Target, a KaiB domain-containing protein from an Acidobacteriota bacterium: MLLRRILRLVHPRPAVGKTRIELVLYVSAASSHTATARRNCEALLARFDQRRVRFEVCDISRHPDRAESDGICFTPVLMKKRPLPRAYVIGDLSNTAALMDLLVSCGVDPLR

Starting antibody Fv: VH: QVQLQESGAEVMKPGASVKISCKATGYTFTDYYMEWVKQRPGHGLEWIGEIEPSDSDTYYNEKFKGKATFTADTSSNTAYMQLSSLTSEDSAVYYCARDDLALDYWGQGTTLTVSS VL: DIELTQSPATLSVTPGDSVSLSCRASQSNFFPIHWYQQKSHESPRLLIKYTDQLESGIPSRFSGSGSGTDFTLSINSVETEDFGMYFCQQRYFQTITFGGGTKLEIK

Here is the predicted structure of the unmutated complex.
């Protein structure tokens, strides 16, 4: 634990100019989980430099063509559109570990 | 000492285009986003958009798409904003501002007057 | 889009008074508010970042607070140099929004 904390402290913010992470949260107006997923996603993403994260919410009832082309079979789901390859986090994001790991693996670190 | 120096005041005719410059000194230009802000009397501060100088990636407020175009020259540490098809509604003071998660340093402002 | 509504539009006070300026966001979110001061014929200056963090070189009589939709800039014992315009600002992902401003003026 201590050694990993020390190693983390010597890694400053990634240099400006890296590809931004593009995220799409797919939801359905009919789902009782929509508000929870959006709230959980926004709460976590607010801890990061928002300039490094492009985020949108897509209601599949209003945009069925996008859901089909992006392979969305159910909601809620968060898709990392860029950088490739695509990745998906299924569910309402009440467990933040998967999204946190995804952001850090792309070089997007939390704000102090 | 961080400093943002904007180009001088401009008086333009409707329909013309203008290019405002913002020269950065005292910091590494490519490490920070540059924001552009419009201020008209009675309208407060209005965000136009931003540029990442290291790769020229831009993002615009929808209201200013087609009106404003950002560029950056990393060899001269200068950001530029071009405004096209000028109208009297473009008359304002224009600021550049460095983005360090808040807008911590601002240019002195460039006054643009568009008169018919 | 997020709208920021500042109130009051104008606040007339005597030096030595303590005041509070309000900024209200149109929807609740987890993003912070930043505060700027603009004196006559000057550029804006950053006062408070991240809702409650005082920027270096700003007097300690300034403080910020709030969450959700309601944010406040407080000035304890206003000094003559404090008169001017005050703006709040929020970044909601890619988009930056400013409040309409509050003018602090001498009574």
């Amino acid at each position: 634990m201590l050694l990993r904390r020390i190693l983390r402290l010597v890694h400053p913010r990634p240099a400006v100019g890296k590809t931004r992470i593009e995220l799409v949260l797919y939801v359905s107006a009919a789902s009782s989980h929509t508000a929870t997923a959006r709230r959980n996603c926004e709460a976590l993403l607010a801890r990061f430099d928002q300039r490094r994260v492009r985020f949108e919410v897509c209601d599949i009832s209003r945009h069925p063509d996008r859901a089909e082309s992006d392979g969305i079979c159910f909601t809620p789901v968060l898709m990392k559109k860029r950088p490739l390859p695509r990745a998906y986090v299924i569910g309402d994001l009440s467990n933040t570990a998967a999204l946190m790991d995804l952001l850090v693996s792309c070089g997007v670190d939390p704000l102090r | 000492q961080v400093q943002l120096q904007e180009s001088g005041a401009e008086v333009m005719k409707p329909g013309a285009s203008v290019k405002i410059s913002c020269k950065a000194t005292g910091y590494t230009f490519t490490d920070y986003y540059m924001e552009w802000v419009k201020q008209r009397p009675g309208h407060g501060l209005e965000w136009i958009g931003e540029i990442e100088p290291s790769d020229s990636d831009t993002y615009y407020n929808e209201k200013f798409k087609g009106k404003a175009t950002f560029t950056a020259d990393t060899s001269s540490n200068t950001a530029y904003m071009q405004l096209s098809s000028l109208t009297s509604e473009d008359s304002a003071v224009y600021y550049c501002a460095r983005d360090d998660l808040a807008l911590d340093y601002w240019g002195q402002g460039t006054t643009l007057t568009v008169s018919s | 889009d997020i709208e920021l509504t500042q109130s009051p539009a104008t606040l007339s006070v005597t030096p030595g008074d303590s005041v509070s300026l309000s900024c209200r966001a149109s929807q609740s979110n987890f993003f912070p508010i930043h505060w700027y001061q603009q004196k006559s014929h000057e550029s804006p200056r950053l006062l408070i970042k991240y809702t409650d963090q005082l920027e270096s070189g700003i007097p300690s009589r300034f403080s910020g607070s709030g969450s959700g939709t309601d944010f406040t800039l407080s000035i304890n014992s206003v000094e003559t140099e404090d008169f001017g315009m005050y703006f709040c600002q929020q970044r909601y992902f890619q988009t930056i929004t400013f409040g309409g401003g509050t003018k602090l003026e001498i009574k």

The site combined a helical surface of the target (R39, E42, A43, L45, A46, Q50, R51) with strand residues R54 and F55 and loop residues including R20 and L111. VH faced mainly arginines, while VL laid aromatic side chains along the helical surface. Numbering is sequential along each chain, and antibody residues are marked VH or VL. All structures and binding effects here are computational estimates, still to be confirmed by experiment.

## Design 1: CDR-L2

VL D52N left computed binding about the same. Neither the aspartate nor its neutral counterpart made steady contact with the target. The starting antibody remained the working design.

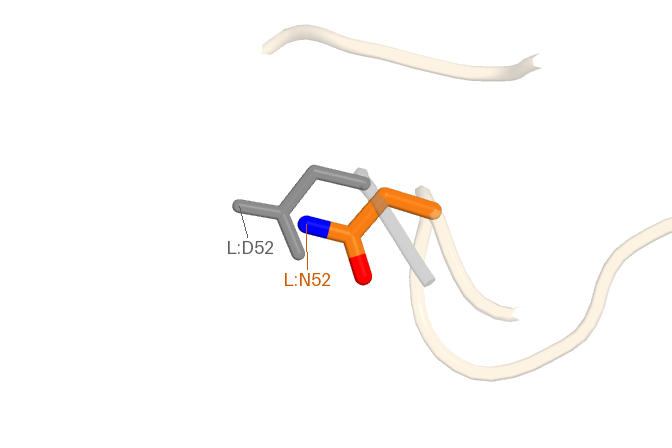
VL D52N, with no target residue near enough to draw; close-ups show old side chains in gray, new ones in orange and target residues in blue. These views use one predicted model apiece and draw its polar contacts as dashes; the text goes by what most predictions agree on, which may be fewer bonds.

## Design 2: CDR-H2 and CDR-L3

With VH T58N and VL R91Y, the antibody was predicted to bind far worse. VH T58 had only grazed target R54, while VL R91 had rested against target Q50 and R51. Losing that long, flexible side chain may have mattered, but the complex could not be modelled reliably and neither change was isolated. Both were dropped.

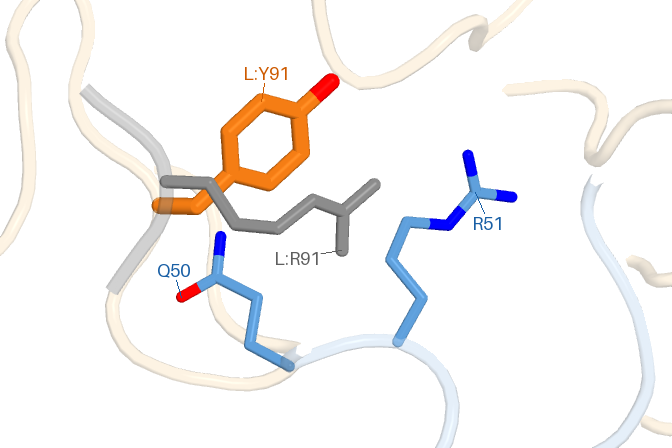
VL R91Y beside target Q50 and R51.

## Design 3: CDR-L3

VL Y92S sent computed binding sharply down and was discarded. The tyrosine had both packed against target E42 and hydrogen-bonded to it. No dependable binding geometry emerged with serine, which keeps a hydroxyl but presumably lacked the reach and ring surface to do the same work.

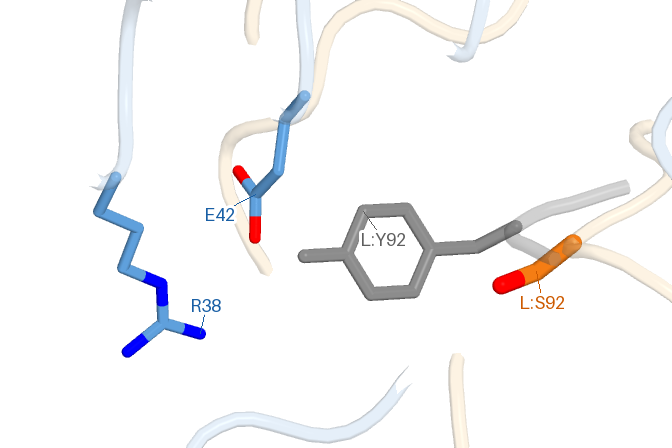
VL Y92S with target R38 and E42.

## Design 4: CDR-H2, CDR-L1 and CDR-L3

VH S54V, VL F30W and VL F93I together were predicted to bind much worse, and none was kept. The serine had brushed target G17. VL F30 had covered target R39, E42 and A43, and VL F93 had lain against target E42, L45 and F55. Reshaping both aromatic contacts plausibly spoiled the fit, though the uncertain placement of the antibody left the cause open.

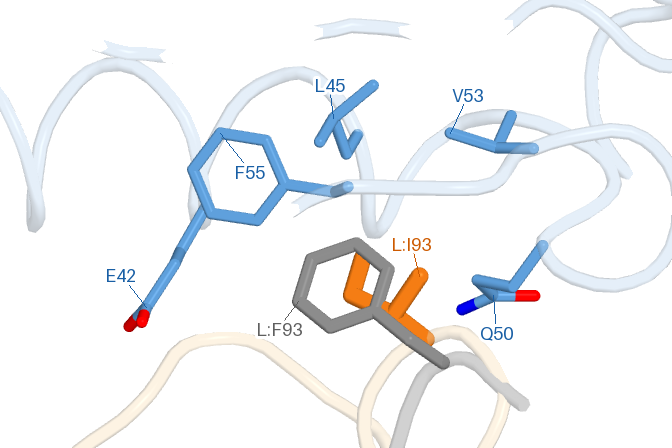
VL F93I among target E42, L45, Q50, V53 and F55.

## Design 5: CDR-H1

Computed binding went up with VH Y33I, which became the working design. The tyrosine had hydrogen-bonded to target R20 and packed against target R51; isoleucine kept only the packing. The hydrogen bond was evidently dispensable, but the contacts did not explain the gain.

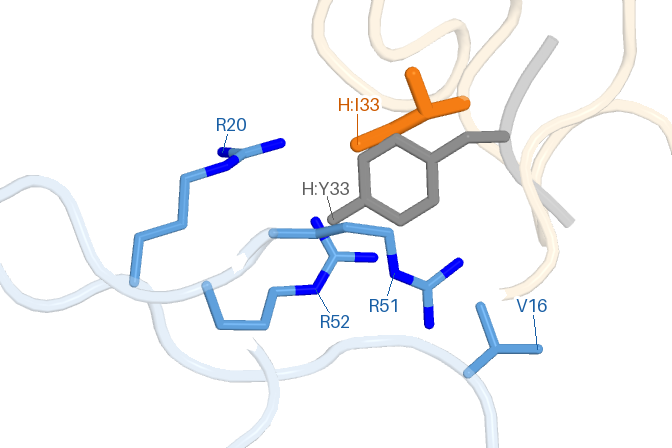
VH Y33I near target V16, R20, R51 and R52.

## Design 6: CDR-H2 and CDR-L3

The pair VH E52D and VL Q94A was predicted to bind worse and was set aside. VH E52 had formed salt bridges with target R20 and R52. The shorter aspartate kept the R20 bridge and packed against target V16 instead of R20. Alanine lost the glutamine's faint touch on target F55, while VH Y59 settled against target R54. Either shortening could have been responsible.

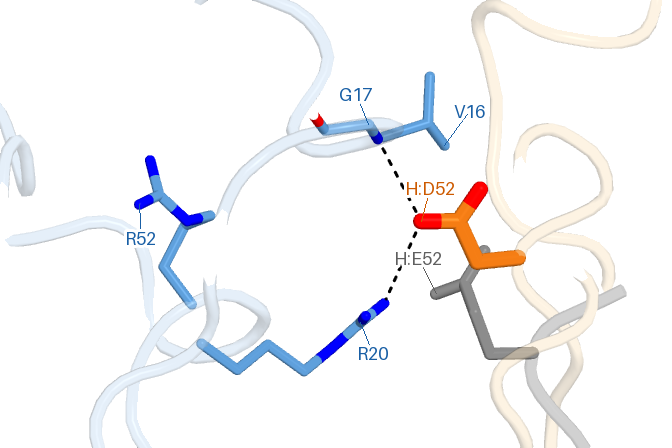
VH E52D with target V16, G17, R20 and R52.

## Design 7: CDR-H3 and CDR-L1

After VH D99Q and VL F30I, computed binding fell steeply, and both were rejected. VH D99 had held target R51 by a salt bridge and a backbone hydrogen bond, and neutral glutamine cannot supply the charge. Isoleucine also removed the flat ring lying over target R39, E42 and A43. Either loss could explain why no trustworthy complex was obtained.

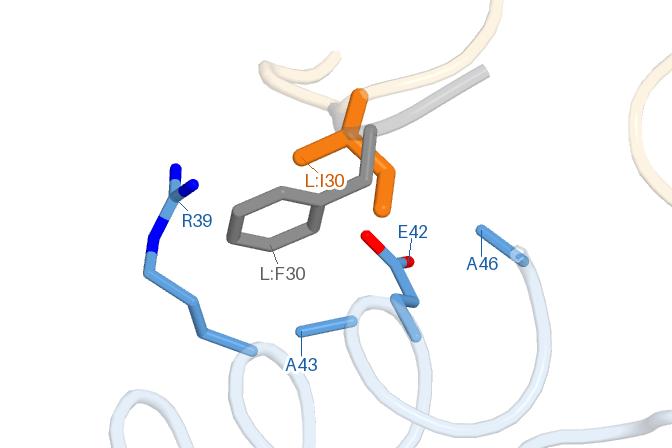
VL F30I against target R39, E42, A43 and A46.

## Design 8: CDR-H2

VH E52F with VH Y59S was predicted to bind far better. Phenylalanine gave up the salt bridges to target R20 and R52 and packed against target G17, while serine lightly touched target R20 and R54. VH T58 gained a backbone hydrogen bond to target R54, and VL F93 gained one to target Q50 while leaving E42. The smaller serine may have let the loop approach the target strand, although the changes were not separated. Both entered the working design, despite VL R91 now lying near the like-charged target R20.

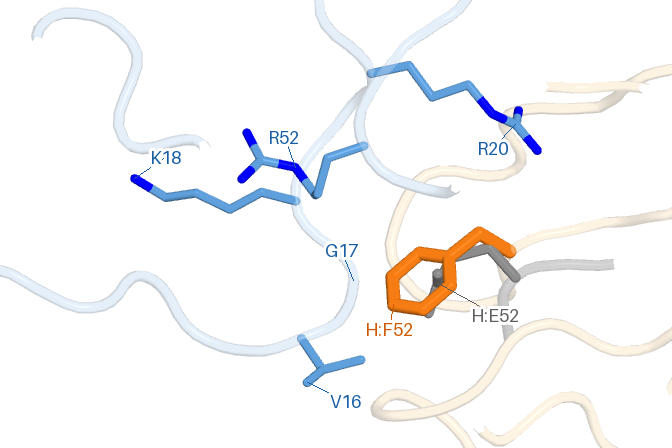
VH E52F near target V16, G17, K18, R20 and R52.

## Design 9: CDR-L1

VL N29P lowered computed binding and was not adopted. The asparagine had only skimmed target E42, and proline made no steady contact, yet the antibody shifted. VH I33 moved from target R51 to R20, VH D99 lost its backbone hydrogen bond to R51, and VL F30 left target R39. New contacts from VH S59 to target R54 and VH L101 to target Q50 apparently did not compensate.

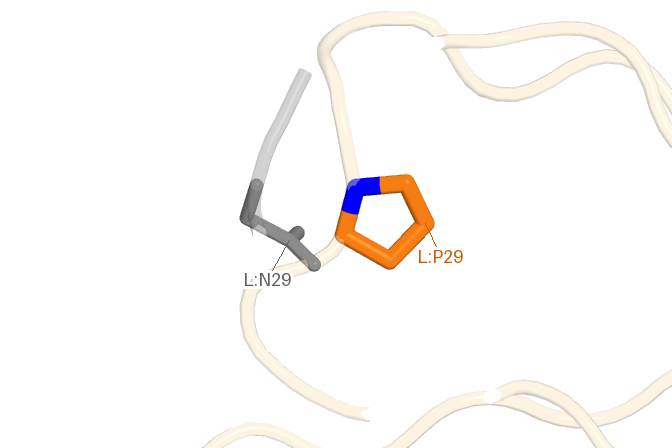
VL N29P, with the old binder laid onto the new pose and no target residue close enough to show.

## Design 10: CDR-H3, CDR-L1 and CDR-L2

Combining VH L101G with VL N29P, I33A and D52N raised computed binding, and all were carried into the working design. Glycine reduced the leucine's packing on target R51 to a light touch, and none of the new VL residues steadily contacted the target. However, VL S28 gained a hydrogen bond to target E42, and VL Y50 packed against target L111. The smaller side chains may have let the loops settle differently, accommodating a proline that had been unfavorable alone.

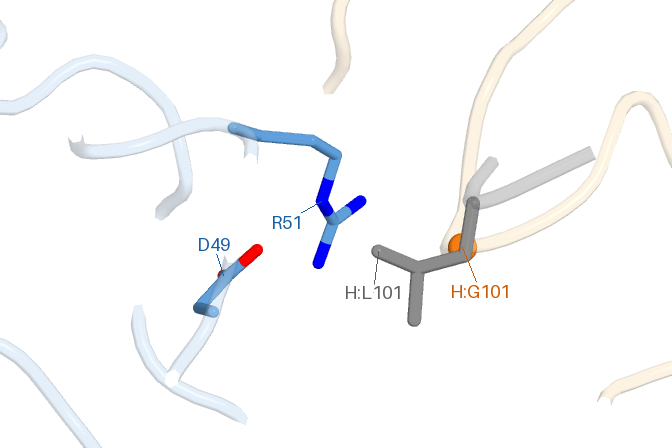
VH L101G beside target D49 and R51.

## Design 11: CDR-H1

VH Y32F was predicted to bind about as well as the working design, which stayed in place. Neither ring made lasting contact with the target, so the hydroxyl seemed to contribute little.

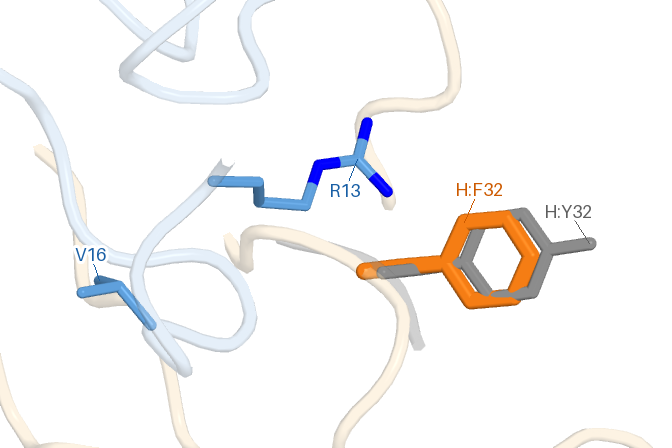
VH Y32F with target R13 and V16.

## Design 12: CDR-H2

With VH D57L, computed binding went down, so the aspartate was retained. It had formed salt bridges with target R20 and R54, whereas leucine merely packed against R20. A carboxylate probably suited this positive patch better, even though VH S59 gained a hydrogen bond to R54.

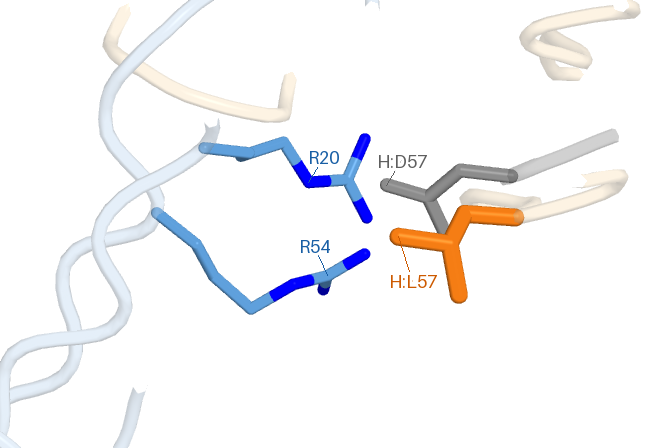
VH D57L with target R20 and R54.

## Design 13: CDR-H1

VH D31T made little difference to computed binding and was not kept. The aspartate had no steady partner, and the threonine's new packing against target V16 brought no evident benefit.

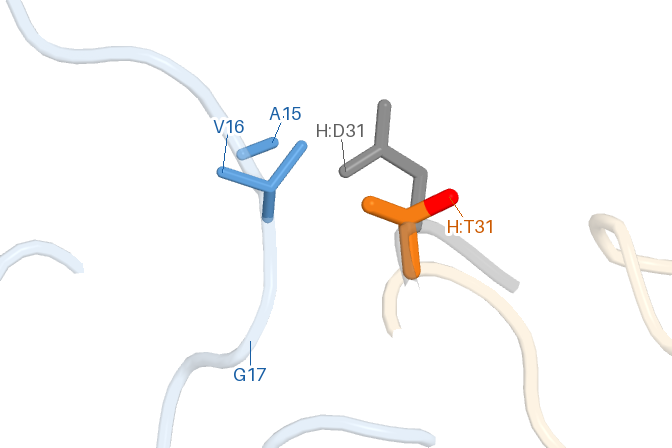
VH D31T near target A15, V16 and G17.

## Design 14: CDR-H1 and CDR-H2

VH I33W plus VH S59Y was predicted to bind far worse and was abandoned. Tryptophan kept the packing on target R51 and hydrogen-bonded to the backbone of target G17. Tyrosine packed against and hydrogen-bonded to target R54, and VH D55 paired with target K18. But target R20 lost its salt bridge with VH E50 and its packing with VH F52, and the VH T58 backbone bond to R54 disappeared. The added bulk may have displaced more valuable contacts than it created.

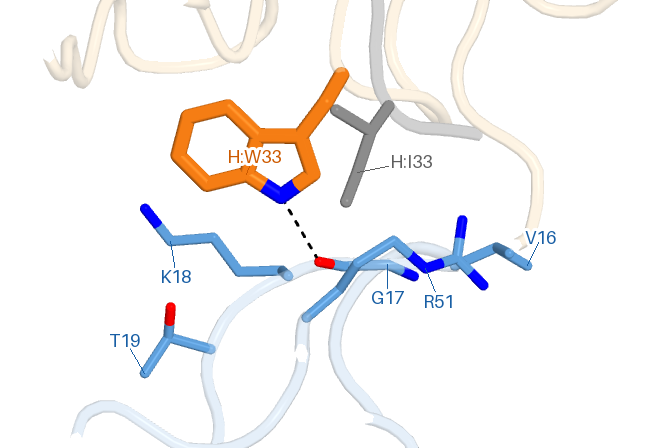
VH I33W among target V16, G17, K18, T19 and R51.

## Design 15: CDR-H1 and CDR-H2

VH I33W, F52Y and S54F together were predicted to bind better, and became the working design. Tryptophan now spanned target R20 and R51, its broad ring well suited to arginine side chains. VH Y52 packed against target K18 instead of R20, and VH F54 grazed target K18 and T19. VH S59 hydrogen-bonded to R20 and R54, while VH D57 lost its R20 bridge. Tryptophan's tolerance here suggested that design 14 had suffered from VH Y59, or from the two large residues combined.

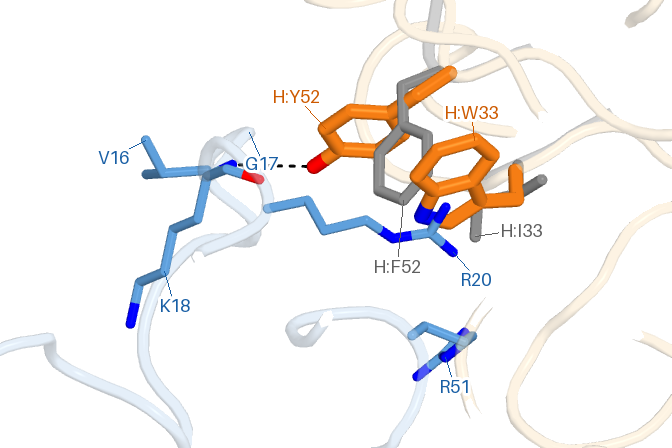
VH F52Y and I33W with target V16, G17, K18, R20 and R51.

## Design 16: CDR-L1

Computed binding held roughly level with VL F31M, which was not taken up. Methionine preserved the packing against target A46 and Q50 but not E42, and VL S28 lost its hydrogen bond to E42. A flexible hydrophobic side chain apparently sufficed here.

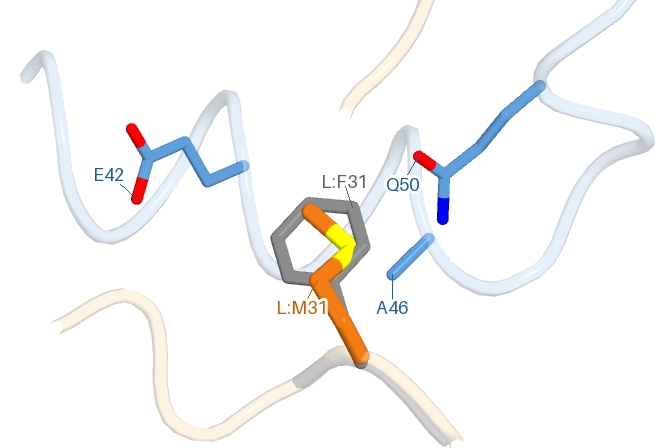
VL F31M beside target E42, A46 and Q50.

## What the predictions favor

Design 15 was the best overall, predicted to bind far better than the start, with a confidently modelled interface.

Its sequence: VH: QVQLQESGAEVMKPGASVKISCKATGYTFTDYWMEWVKQRPGHGLEWIGEIYPFDSDTSYNEKFKGKATFTADTSSNTAYMQLSSLTSEDSAVYYCARDDGALDYWGQGTTLTVSS VL: DIELTQSPATLSVTPGDSVSLSCRASQSPFFPAHWYQQKSHESPRLLIKYTNQLESGIPSRFSGSGSGTDFTLSINSVETEDFGMYFCQQRYFQTITFGGGTKLEIK

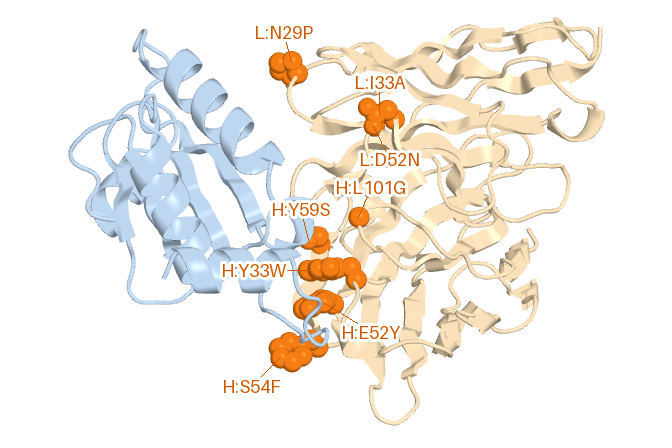
The final complex, with the target pale blue, the binder pale orange and side chains that differ from the start as orange spheres.

On VH, the predictions favored meeting the target's arginines with both charge and packing: acidic E50, D57 and D99 for target R20, R54 and R51, respectively, and a hydrophobic residue at position 33. An aromatic residue at VH 52 went well with a small serine at VH 59, which left the T58 backbone within reach of target R54.

On VL, they favored tyrosine at 92 for target E42 and a hydrophobic residue at 31 for target A46 and Q50. VL F30, R91 and F93 also carried the interface, though they were altered only alongside other changes.

The predictions argued against shrinking VL Y92, making VH D57 hydrophobic, pairing bulky residues at VH 33 and 59, or introducing VL P29 alone. Added contacts seemed worthwhile only when the wider network around target R20, R51 and R54 was preserved.